A minibinder for the ferredoxin-thioredoxin reductase variable chain

The target was the variable chain of ferredoxin-thioredoxin reductase from Cyanobacteriota.

Target sequence: MQPGDQVTVSESVVVYHHPQHRGEAFDLKGQQGEVLQVLHDWKGRTISPTLPVVVAFGKFRAHFRPDELQAV

Starting binder sequence: GEEEEALLKEILEIAKIKILEAAKEGDEEKAEEIVDKAFEIIEKVFPNSPYAIIGYRQVMHFFLEFEEFIKNQ

All structures and binding outcomes described here were computed rather than measured.

Step 1. Three binder mutations were combined: E to L at position 32 in helix 2, and I to V at position 53 and F to Y at position 63 in helix 3. E32 had formed a salt bridge with target R45, I53 had grazed target L51 and R65, and F63 had rested on target W42 and K43. The predicted outcome was no real change in binding, and the starting design remained the running best. L32 lay against target K43 and R45, perhaps making up for the lost salt bridge, while the other two positions kept their partners.

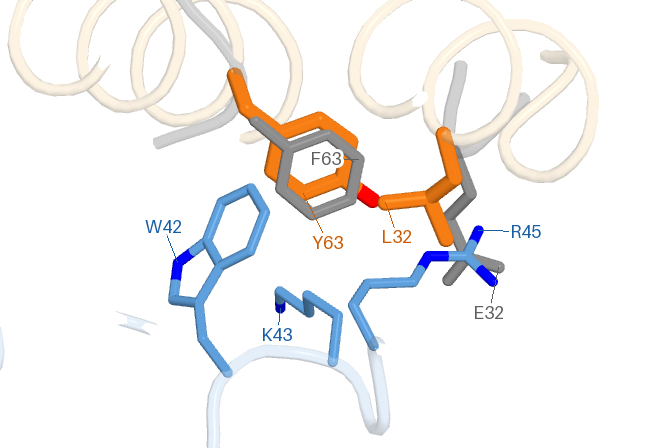
E to L at position 32 and F to Y at position 63 near target W42, K43 and R45, with old side chains gray, new ones orange and target residues blue. Dashes in these pictures mark polar contacts in a single prediction; the description keeps to bonds found in a majority of the models.

Step 2. The mutations were E to L at position 28 and F to A at position 39 in helix 2, with L to Y at position 64 in helix 3. E28 had paired with target K43, F39 had touched target W42 and I47, and L64 had met target R61. Together they left a weaker predicted binder and were dropped. The complex could not be modelled reliably, so contacts offered no explanation.

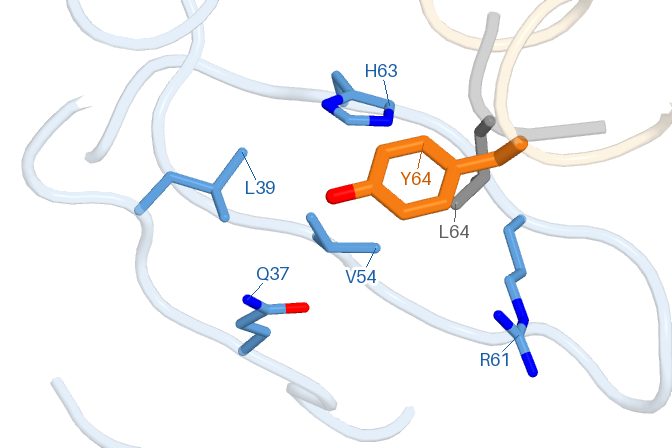
L to Y at position 64, with target V54, R61 and H63.

Step 3. Helix 3 received I to R at position 53, L to E at position 64 and E to M at position 67. I53 had brushed target L51 and R65, L64 had leaned on target R61, and E67 had paired with target K43. The variant was expected to bind about as well as the running best and was not kept. R53 formed a salt bridge with target E68 but approached the like charge of target R65. E64 hydrogen-bonded to target W42 and H63, while M67 found no lasting partner. Gains and losses may have cancelled.

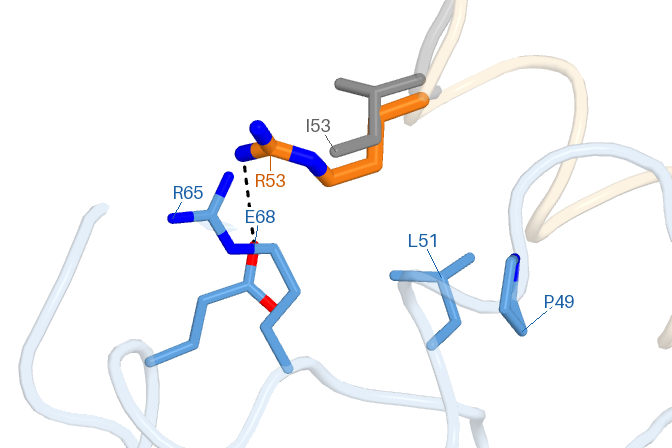
I to R at position 53, with target P49, L51, R65 and E68.

Step 4. The mutation V to E at position 45 changed a helix 2 residue that had no stable contact with the target. The predicted outcome was a gain in binding, and the variant became the running best. E45 made no stable contact either, although binder L12 now touched target Y16. Any effect was presumably indirect, and the contacts did not establish its cause.

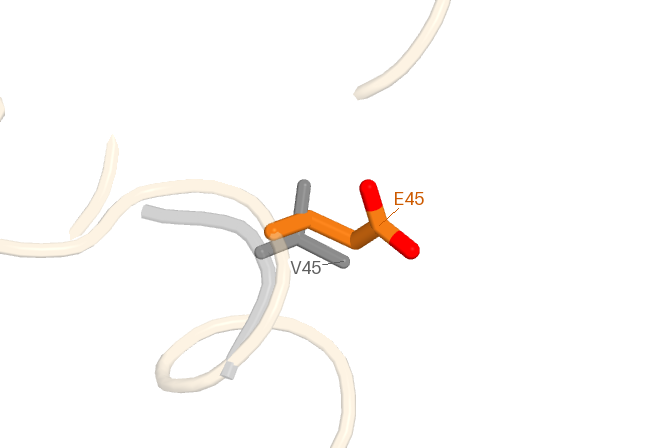
V to E at position 45, with no target residue near enough to draw.

Step 5. In helix 3, E to D at position 68 shortened a binder side chain that had formed a salt bridge with target R61. This left a stronger predicted binder and was carried forward. D68 kept the bridge, while binder R57 and Q58 lost their packing against target H63 and H17, respectively. The shorter acid may have held the same charge pair with less flexibility to give up.

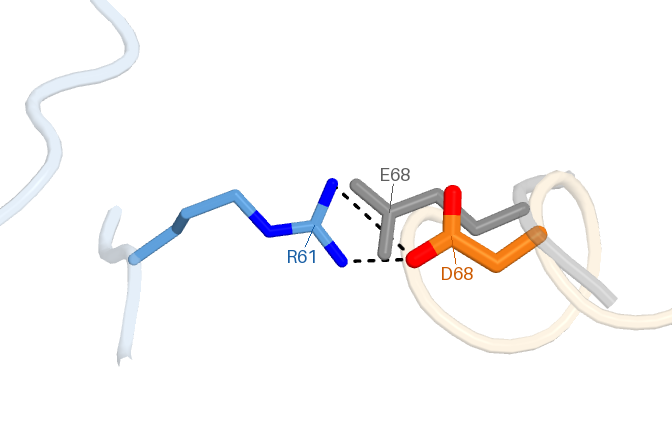
E to D at position 68, with target R61.

Step 6. The mutation Q to N at position 58 shortened a helix 3 amide that had touched target Y16 and hydrogen-bonded to its backbone and to target H17. The variant was expected to bind far less tightly than the running best and was discarded. N58 kept the backbone bond and touched H17 but no longer hydrogen-bonded to it. In this setting, the extra reach of glutamine appeared to matter.

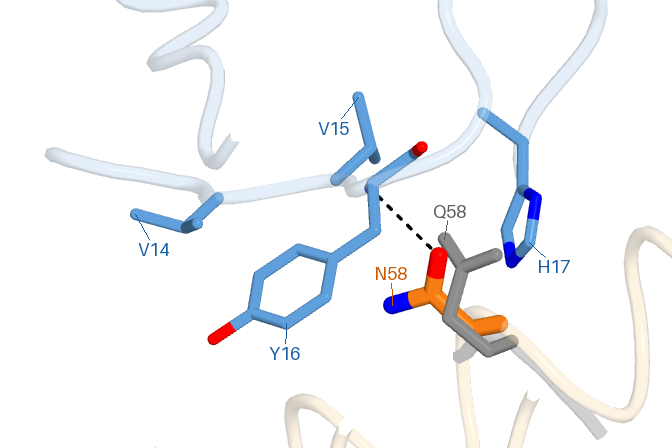
Q to N at position 58, with target V14, V15, Y16 and H17.

Step 7. In helix 1, E to A at position 5 trimmed a side chain that had lain against target Y16 and hydrogen-bonded to it. The computed outcome was a large loss of binding, so E5 stayed. A5 made no lasting contact, binder K9 and L12 both left Y16, and K9 lost its bond to the backbone of target G23. This wider loosening of helix 1 probably mattered more than any single hydrogen bond.

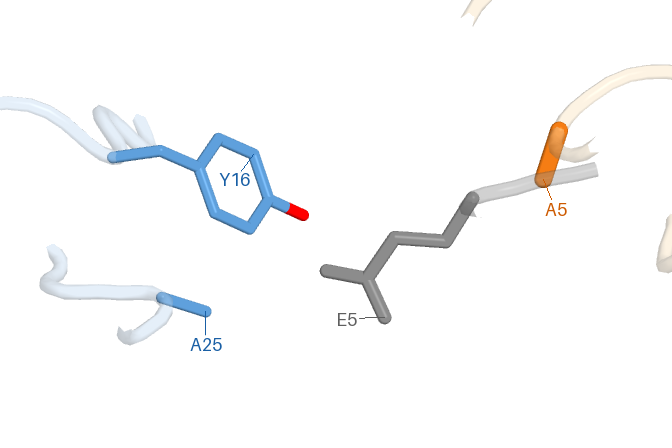
E to A at position 5, with target Y16 and A25.

Step 8. This step combined I to V at position 34 and E to K at position 43 in helix 2 with Y to F at position 56 in helix 3. Of the old residues, only Y56 had touched the target consistently, at P49. The mutations left an about equally good predicted binder and were not kept. F56 only skimmed target L51, and the other two positions remained out of contact. Binder V35 and F39 parted from target W42, and binder E28 from target K43, losses that did not explain the unchanged outcome.

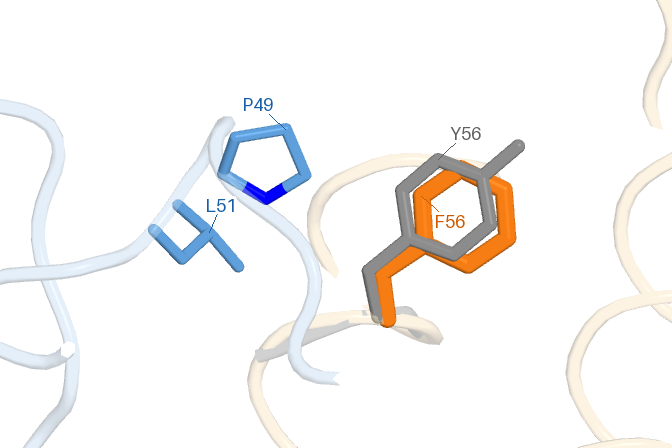
Y to F at position 56, with target P49 and L51.

Step 9. The mutation M to L at position 60 replaced a helix 3 residue nestled against target W42, L51 and H63. The variant was expected to bind less tightly than the running best and was set aside. L60 touched the same residues, so no missing partner explained the loss. Branched leucine may have fitted these particular surroundings less easily than flexible methionine.

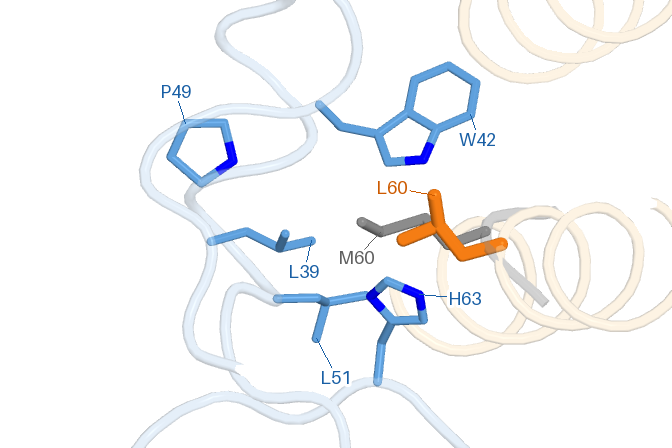
M to L at position 60, with target W42, L51 and H63.

Step 10. In helix 3, H to N at position 61 replaced a ring that had rested on target H17. The predicted outcome was no real change in binding, and the running best stood. N61 touched target H17 and A62 and hydrogen-bonded to the backbone of target H63. These additions may have been offset elsewhere, since binder E5, K9 and E28 each lost an interaction.

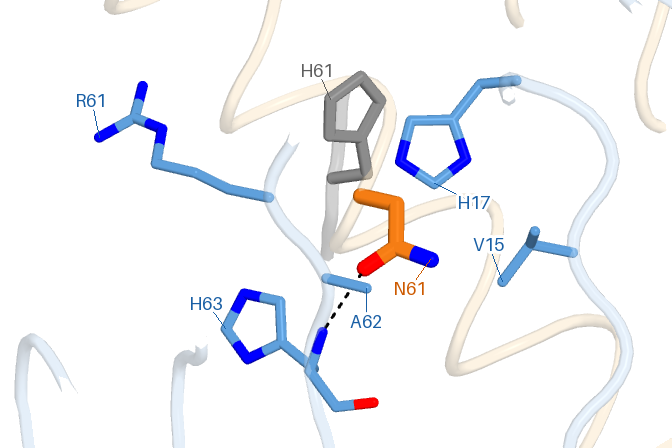
H to N at position 61, with target H17, A62 and H63.

Step 11. Three earlier mutations came together: E to L at position 32, M to L at position 60 and H to N at position 61. In the running best, E32 had touched target K43, M60 had met target W42, L51 and H63, and H61 had met target H17. The combination left a stronger predicted binder and became the running best. L32 spread over target W42, K43 and R45, L60 kept the methionine's partners, and N61 again bonded to the backbone of target H63. Binder Q58 gained packing against target V15 and H17, and binder L64 against target V54. None of these mutations had brought a gain in its earlier setting, which suggested that their fit depended on one another.

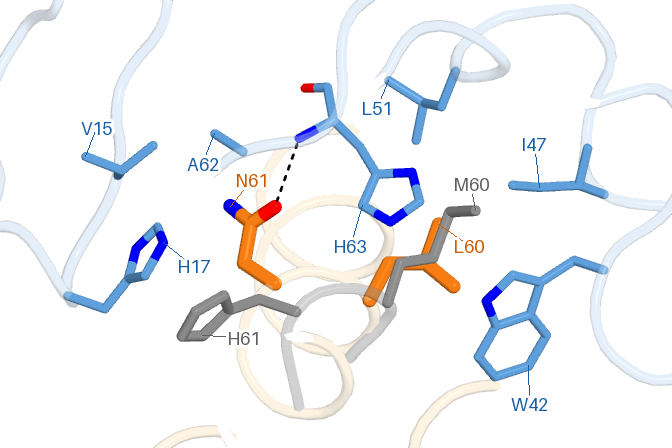
M to L at position 60 and H to N at position 61, with target H17, W42, L51, A62 and H63.

Step 12. The mutations were E to A at position 2, F to I at position 39 and Q to N at position 58, one in each helix. E2 and, by now, F39 had no persistent target contact. Q58 had lain along target V15, Y16 and H17, hydrogen-bonding to the Y16 backbone and to H17. The variant was expected to bind about as well as the running best and was not adopted. I39 reached target I47, while N58 lost H17 but bonded to the backbones of target V14 and Y16. The new contacts may have compensated for the shorter amide, though their contributions could not be separated.

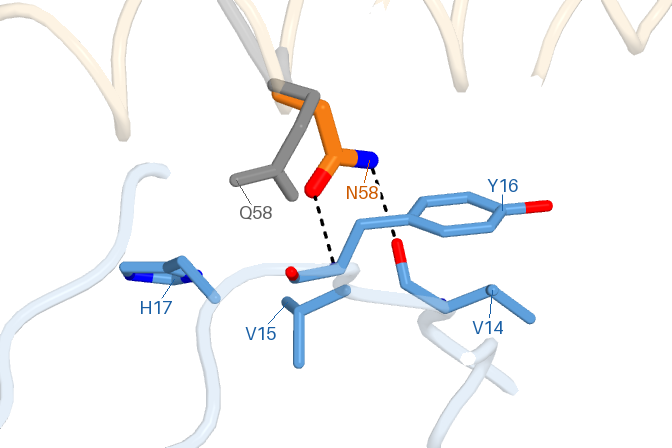
Q to N at position 58, beside target V14, V15, Y16 and H17.

Step 13. The mutation Q to E at position 58 put an acid in place of the amide lying along target V15, Y16 and H17. The predicted outcome was a large loss of binding, and Q58 was retained. E58 showed the same contacts, but binder L12 left target Y16, and binder E65 lost target H17 and a salt bridge with target R22. A likely reason was the cost of taking a charged group out of water at a site suited to a neutral amide.

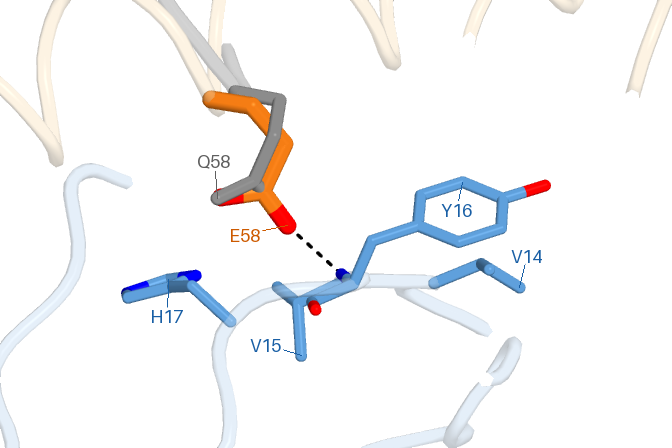
Q to E at position 58, with target V14, V15, Y16 and H17.

Step 14. In helix 3, I to E at position 53 replaced a residue that had only glanced off target T50. This left an about equally good predicted binder and was not kept. E53 touched target L51 and formed a salt bridge with target R65, but sat near target E68. As with arginine in step 3, attraction to one of these opposite charges probably came with repulsion from the other.

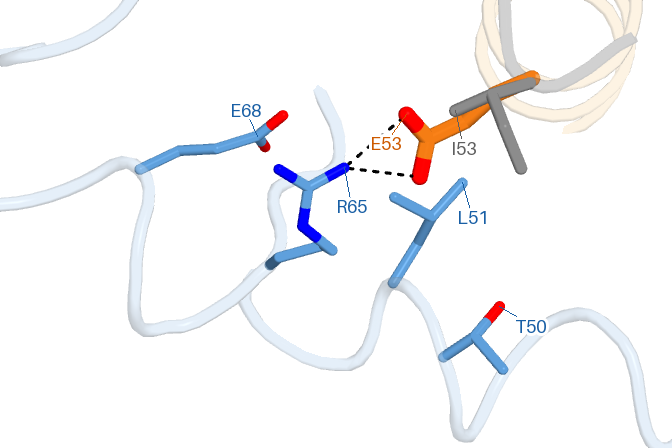
I to E at position 53, with target T50, L51, R65 and E68.

Step 15. This step joined G to S at position 1, at the binder's N terminus, with Q to N at position 58 and F to Y at position 63. G1 had no lasting partner, Q58 had engaged target V15, Y16 and H17, and F63 had covered target W42 and K43. The variant was expected to bind far less tightly than the running best and was discarded. S1 stayed free, Y63 kept the same partners, and N58 traded H17 for a bond to the target V14 backbone, as in step 12. The shorter amide was the likeliest cause, given step 6, but similar contacts had been tolerated in step 12, so the accompanying mutations probably mattered too.

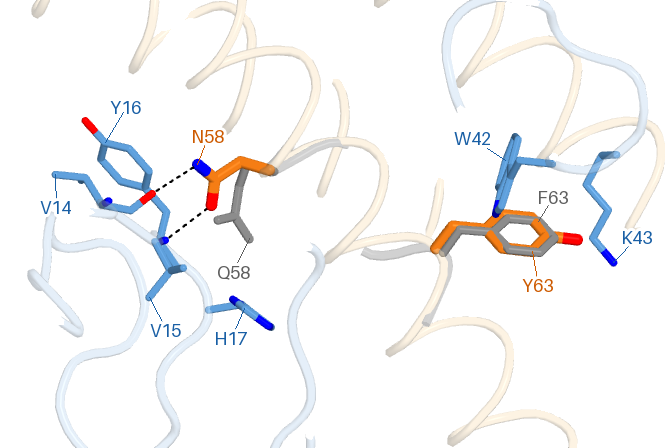
Q to N at position 58 and F to Y at position 63, with target V14, Y16, H17, W42 and K43.

Step 16. The mutation E to A at position 2 was made alone, at a helix 1 site without stable target contact. The computed outcome was no real change in binding, and E2 stayed. A2 also found no partner, consistent with a minor role in step 12.

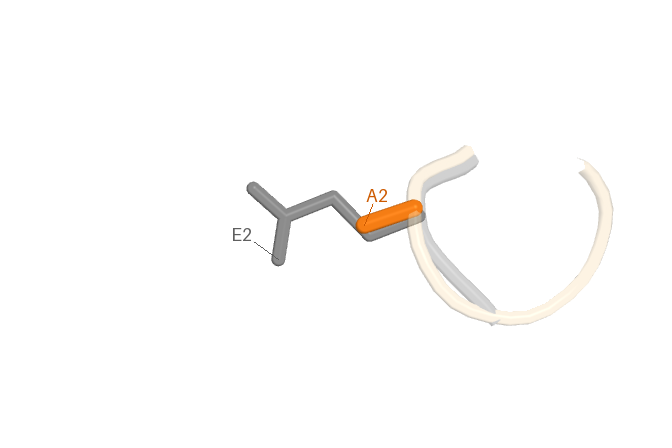
E to A at position 2, with no target residue near enough to draw.

Step 17. In helix 2, E to K at position 33 reversed the charge of a residue with no persistent target contact. This left an about equally good predicted binder and was not kept. K33 likewise engaged nothing on the target, which probably explained the indifference to charge.

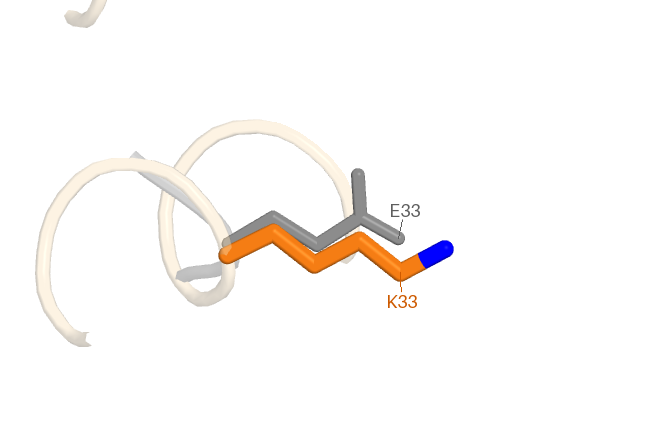
E to K at position 33, with no target residue near enough to draw.

The best design overall came from step 11. It carried E to L at position 32, V to E at position 45, M to L at position 60, H to N at position 61 and E to D at position 68. It was predicted to bind far better than the starting design, with a confidently modelled interface.

Final binder sequence: GEEEEALLKEILEIAKIKILEAAKEGDEEKALEIVDKAFEIIEKEFPNSPYAIIGYRQVLNFFLEFEDFIKNQ

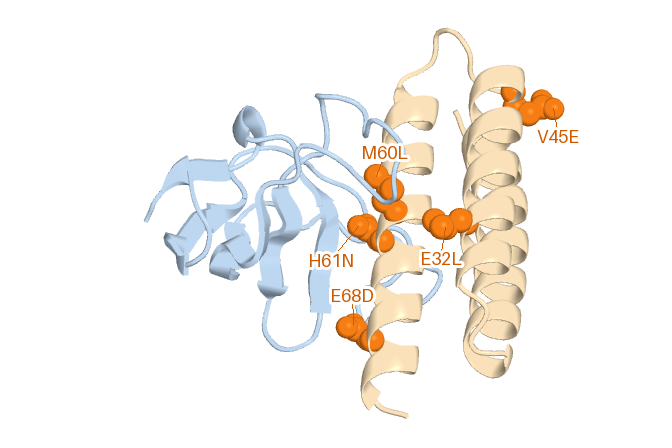
The final complex, with the target pale blue, the binder pale orange and the side chains that differ from the start shown as orange spheres.

The predictions favored a binder whose helix 3 carried most of the interface. Neutral amides, Q58 and N61, met target H17 and bonded to the target backbone, while binder R57 added a backbone bond and a salt bridge with target E68. Nonpolar binder residues L32, V35, L60 and F63 gathered around target W42, although L60 was favored only in company with L32 and N61. From helix 1, E5, K9 and L12 held target Y16. Binder acids matched the target's basic residues: E28 and E67 with K43, D36 with R45, E65 with R22, and the short D68 with R61. The predictions also favored E at binder position 45, for no evident structural reason.

They argued against an acid at binder position 58, against shortening that amide in most settings, and against trimming position 5 to alanine. Neither charge brought a predicted gain at binder position 53, where the target presented both signs side by side.